Designing an antibody against a peptidase S24/S26 domain protein

Our target is a peptidase S24/S26A/S26B/S26C domain-containing protein, possibly just one domain of it.

Target sequence: MDSRILKVKIKGDSMWPTFNDGDVITCEHYDGQSVSVGDLVVFAHPFKSDVTCVKRVKSLTEKGYFVEGDNPDPLASEDSHNFGPVSKDAISAFKKE

The site we are looking at spans loops, strands and helices. It includes loop residues P46 to K48, strand residues F66 and E68, and much of the stretch from P72 to P85.

We start from this antibody Fv: VH: EVQLVESGGGLVQPGGSLRLSCAASGFTFNKYQIHWVRQAPGKGLEWVAKIFVINGATYYADSVKGRFTISADTSKNTAYLQMNSLRAEDTAVYYCSRRRGFEKGKLDEYWGQGTLVTVSS VL: DIQMTQSPSSLSASVGDRVTITCRASQDINNRLAWYQQKPGKAPKLLIYSASTLQSGVPSRFSGSRSGTDFTLTISSLQPEDFATYYCQQYYSPDEWTFGQGTKVEIK

Binder residues always carry the label VH or VL, and unlabelled residues belong to the target. Numbering runs sequentially along each chain and follows no antibody scheme. Nothing here is measured in an experiment; structures and binding effects alike are computational predictions.

1. VL N30H is predicted to boost binding. The starting antibody cannot be placed reliably on the target, whereas this design can, with its new CDR-L1 histidine just grazing P72. So faint a contact hardly explains the gain, but this becomes the best design so far.

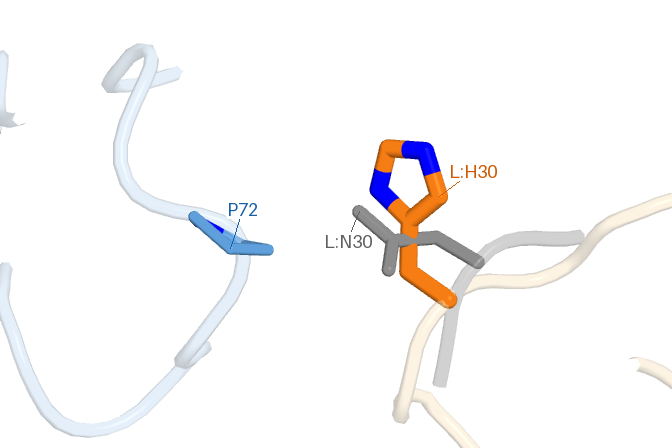
VL N30H beside target P72, with the old side chain in gray, the new one in orange and the target in blue. These views use one predicted model apiece and draw its polar contacts as dashes; the description keeps to bonds found in a majority of the models.

2. With VH E103L, computed binding goes down. The CDR-H3 glutamate only brushes E78, yet leucine leaves the binding mode uncertain. Perhaps this polar neighborhood suits a charged side chain better than a greasy one. We keep the glutamate.

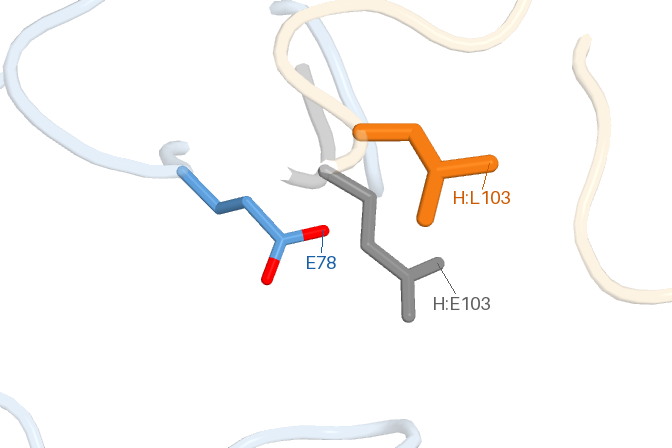
VH E103L near target E78.

3. VH I54V is predicted to diminish binding. The CDR-H2 isoleucine rests against F47, and with valine no dependable placement emerges. Valine is one carbon smaller and plausibly falls short of the ring, so isoleucine stays.

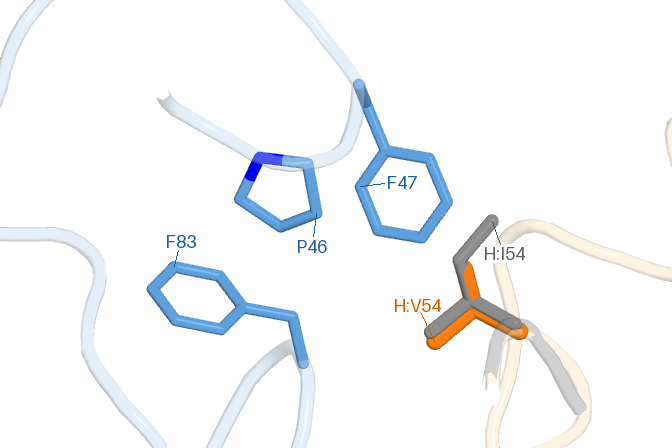
VH I54V with target P46, F47 and F83.

4. VL R32Y improves the modelled interface, and we carry it forward. The CDR-L1 arginine forms salt bridges with E68 and D79, hydrogen-bonds to H81, and lies against P74 and H81. Tyrosine retains only the packing, which suggests that a broad ring against proline and histidine is worth more here than the charge. Elsewhere, VH N55 gains a backbone hydrogen bond to K63 and VL S50 meets L75, while VH F102 leaves P74 and L75.

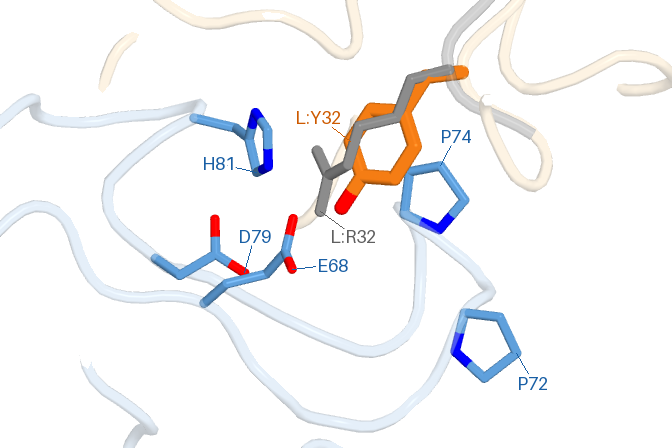
VL R32Y among target E68, P72, P74, D79 and H81.

5. After VL Y32H, computed binding goes down sharply. Tyrosine's packing against P74 and H81 gives way to a complex with no settled arrangement. A smaller, more polar ring is apparently a poor stand-in, and we retain tyrosine.

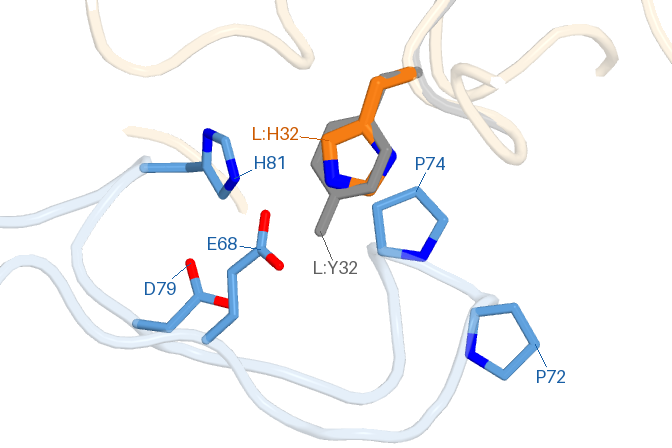
VL Y32H among target E68, P72, P74, D79 and H81.

6. With VH K31M + VH G56F + VL S50R, the modelled interface deteriorates badly. VH M31 lies against F47 as the lysine does, and VH F56, like the glycine, scarcely reaches K63. VL R50 keeps the contacts with P74 and L75 and adds a salt bridge to D73. However, VH N55 loses its bond to K63, and VL Y49 comes away from L75. We cannot blame any single substitution, but a new salt bridge clearly guarantees nothing. All three are dropped.

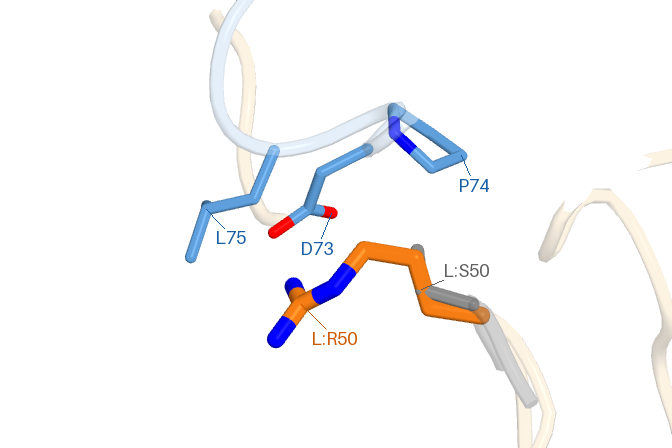
VL S50R with target D73, P74 and L75.

7. VH Q33K + VH R100M + VL Y91F is predicted to diminish binding greatly. VH K33 preserves glutamine's hydrogen bond to the H81 backbone, and VH M100 skims N82 where arginine has no stable partner. VL F91 turns a marginal touch on H81 into a backbone hydrogen bond and also meets P74. VH F102 regains L75, while VL N31 loses its packing with P74. These contacts do not account for so large a setback, and the best design so far stands.

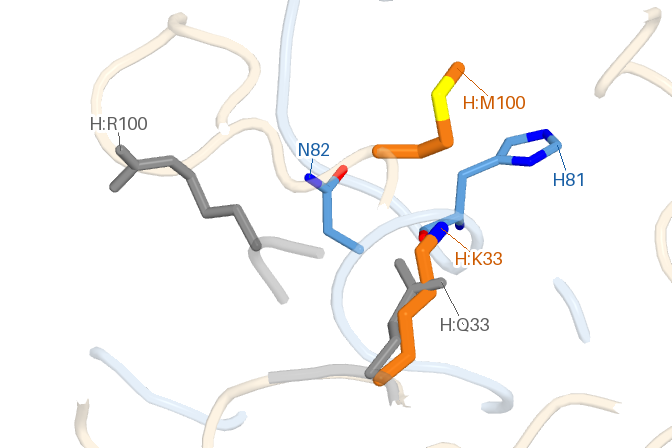
VH Q33K + VH R100M near target H81 and N82.

8. VH F52N + VL Y92H + VL P94M sends computed binding steeply down. Beforehand, VH F52 covers N82, F83 and G84, and VL P94 sits against F66. VL Y92 hydrogen-bonds to K58 and presses against K58, E68 and H81. Afterward, the antibody has no trustworthy position. Disturbing several packing residues at once is probably too much, though their effects cannot be separated. We keep none of these changes.

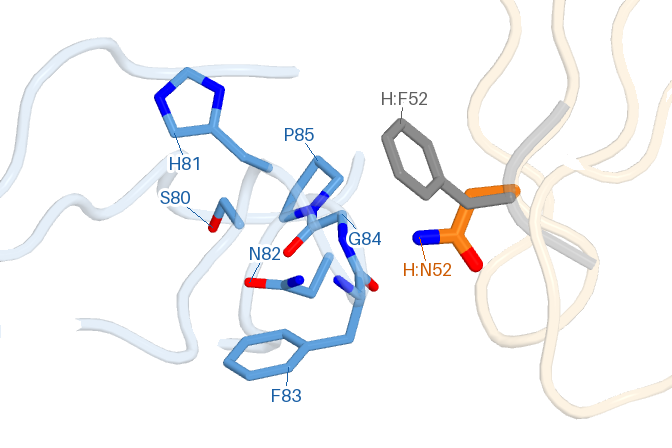
VH F52N, with the variant laid onto the earlier design's pose, beside target S80 through P85.

9. Computed binding goes up with VH G101M. Glycine in this CDR-H3 position hardly reaches N82, whereas methionine nestles against it and makes a backbone hydrogen bond to it, presumably filling vacant space. VH R100 also settles onto F47, although VH N55 loses its bond to K63 and VL S50 slips off P74. This is now the best design so far.

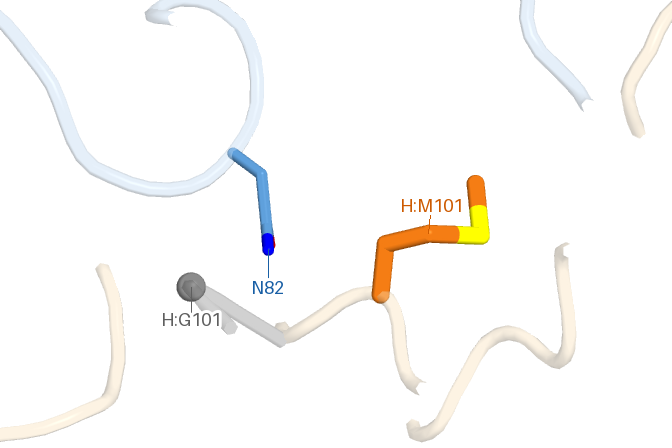
VH G101M at target N82, with the old binder laid onto the new pose.

10. VH I54L leaves computed binding about the same. Leucine maintains isoleucine's contact with F47 and extends to P46. Either of these equally sized hydrophobic residues seems adequate, unlike the smaller valine. The substitution is not adopted here.

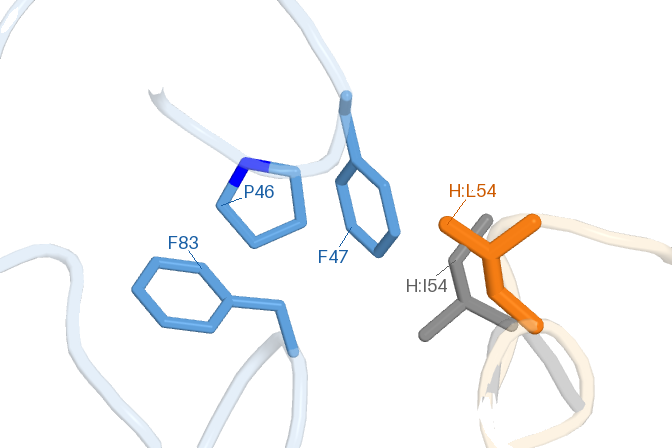
VH I54L with target P46, F47 and F83.

11. With VH N30S + VL N31G + VL Y91D, the modelled interface improves, and all three go forward. VH S30 gives up a faint touch on F47. VL G31 only brushes P72 and P74, where asparagine packs against P74, and VL D91 remains as marginal to H81 as tyrosine. VL S50 recovers P74, and VH R100 releases F47. Glycine may let CDR-L1 fit more comfortably, but the contacts offer no clear explanation and no one substitution earns the credit.

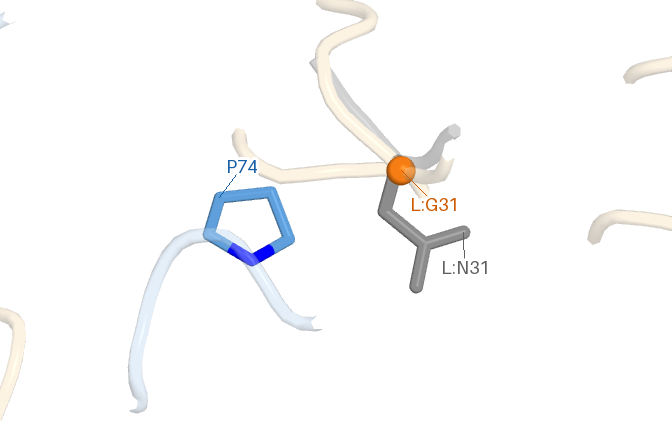
VL N31G beside target P74.

12. VL Y32G is predicted to diminish binding. Without a side chain, this position loses P74 and H81 and finds no lasting replacement. VL H30 also parts from P72, although VH R100 returns to F47. The tyrosine ring again appears to matter, and it stays.

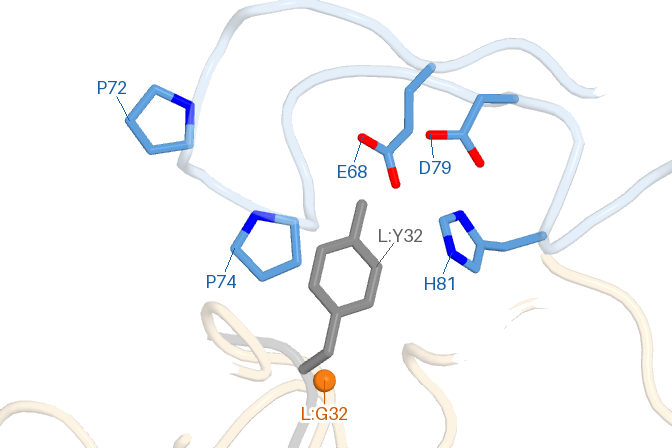
VL Y32G among target E68, P72, P74, D79 and H81.

13. VH I54L + VH N55Q + VL W97V is predicted to boost binding, giving a new best design so far. VH L54 again adds P46 to its contact with F47. VH N55 hydrogen-bonds to the P85 backbone; the longer glutamine also bonds to the F83 backbone and lies along G84 and P85. Neither VL W97 nor VL V97 engages the target consistently. Elsewhere, VH K31 bonds to the F47 backbone, VH R100 meets F47 and VL T53 meets L75, while packing is lost between VH F52 and N82 and between VH E103 and K48. Since leucine alone is neutral in an earlier background, glutamine's reach is a tempting explanation, but an indirect effect of VL V97 remains possible.

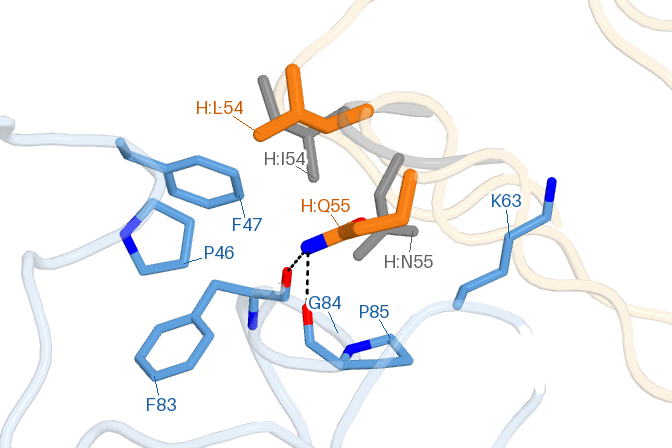
VH N55Q + VH I54L with target P46, F47, K63, F83, G84 and P85.

14. Under VH F52L + VH Y59N + VL G31A, the modelled interface deteriorates severely. In the best design so far, VH F52 rests on F83 and G84, VH Y59 skims T61, F66 and P85, and VL G31 grazes P72 and P74. The variant cannot be positioned with any certainty. Losing the VH F52 ring may contribute, but that change is never tested alone. We discard the set.

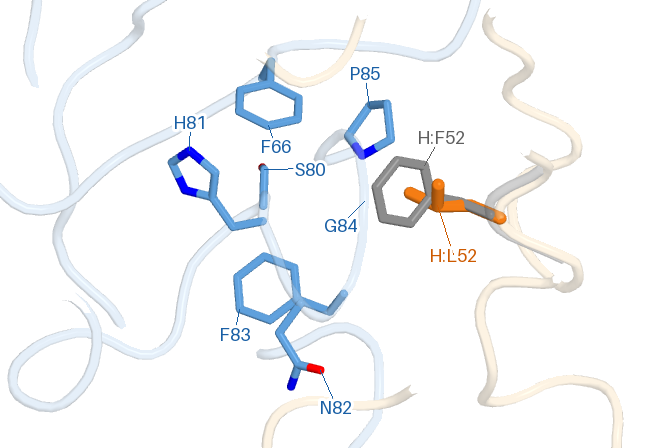
VH F52L, with the variant laid onto the earlier design's pose, beside target F66 and S80 through P85.

15. VH D108P brings computed binding down and is not kept. Neither residue holds a contact with the target, so the effect is probably indirect, with proline constraining the base of CDR-H3. VH F102 gains E78, but VH K31 loses its bond to the F47 backbone, VH L54 leaves P46 and VH R100 leaves F47.

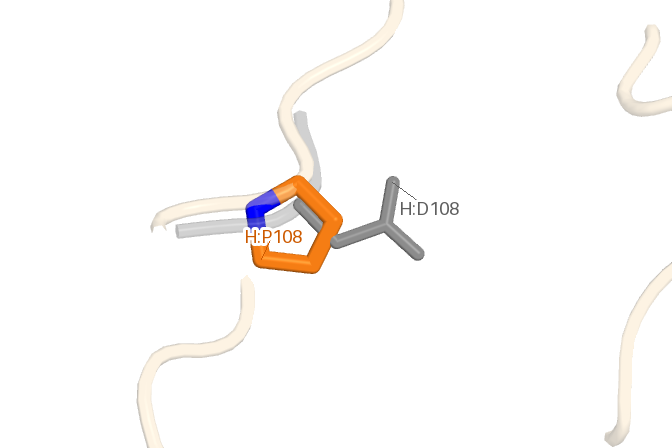
VH D108P, with no target residue close enough to be drawn.

Design 13 is the best overall, with far better predicted binding than the start. It carries VH N30S + I54L + N55Q + G101M and VL N30H + N31G + R32Y + Y91D + W97V.

Final sequence: VH: EVQLVESGGGLVQPGGSLRLSCAASGFTFSKYQIHWVRQAPGKGLEWVAKIFVLQGATYYADSVKGRFTISADTSKNTAYLQMNSLRAEDTAVYYCSRRRMFEKGKLDEYWGQGTLVTVSS VL: DIQMTQSPSSLSASVGDRVTITCRASQDIHGYLAWYQQKPGKAPKLLIYSASTLQSGVPSRFSGSRSGTDFTLTISSLQPEDFATYYCQQDYSPDEVTFGQGTKVEIK

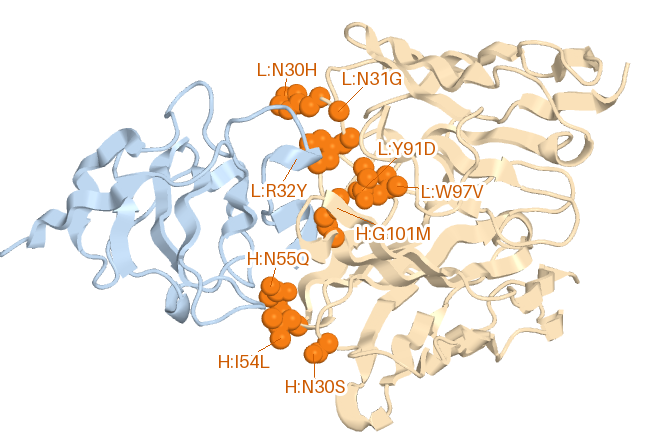
The whole final complex, with the target in pale blue, the binder in pale orange and side chains that differ from the start as orange spheres.

So what does this target want? Around P74 and H81, the predictions favor a large aromatic side chain: VL Y32, which also hydrogen-bonds to H81 in the final model, outperforms arginine, histidine and glycine. Nearby, VL Y92 engages E68 and H81, VL P94 covers F66, and VL Y49, VL S50 and VL T53 gather around L75.

From H81 to P85, the models favor packing combined with hydrogen bonds involving the backbone. VH Q33 and VH Q55 supply long amides, VH F52 supplies a ring, and VH M101 offers N82 more bulk than glycine. At F47, they favor leucine or isoleucine at VH position 54, supported by VH K31 and VH R100, with VH E103 forming a salt bridge to neighboring K48.

The predictions argue against shrinking VL Y32 or VH L54, swapping VH E103 for leucine, or putting proline at VH position 108. More tentatively, they discourage replacing VH F52. They favor preserving the fit across all these patches, since an extra contact at one spot need not improve the whole.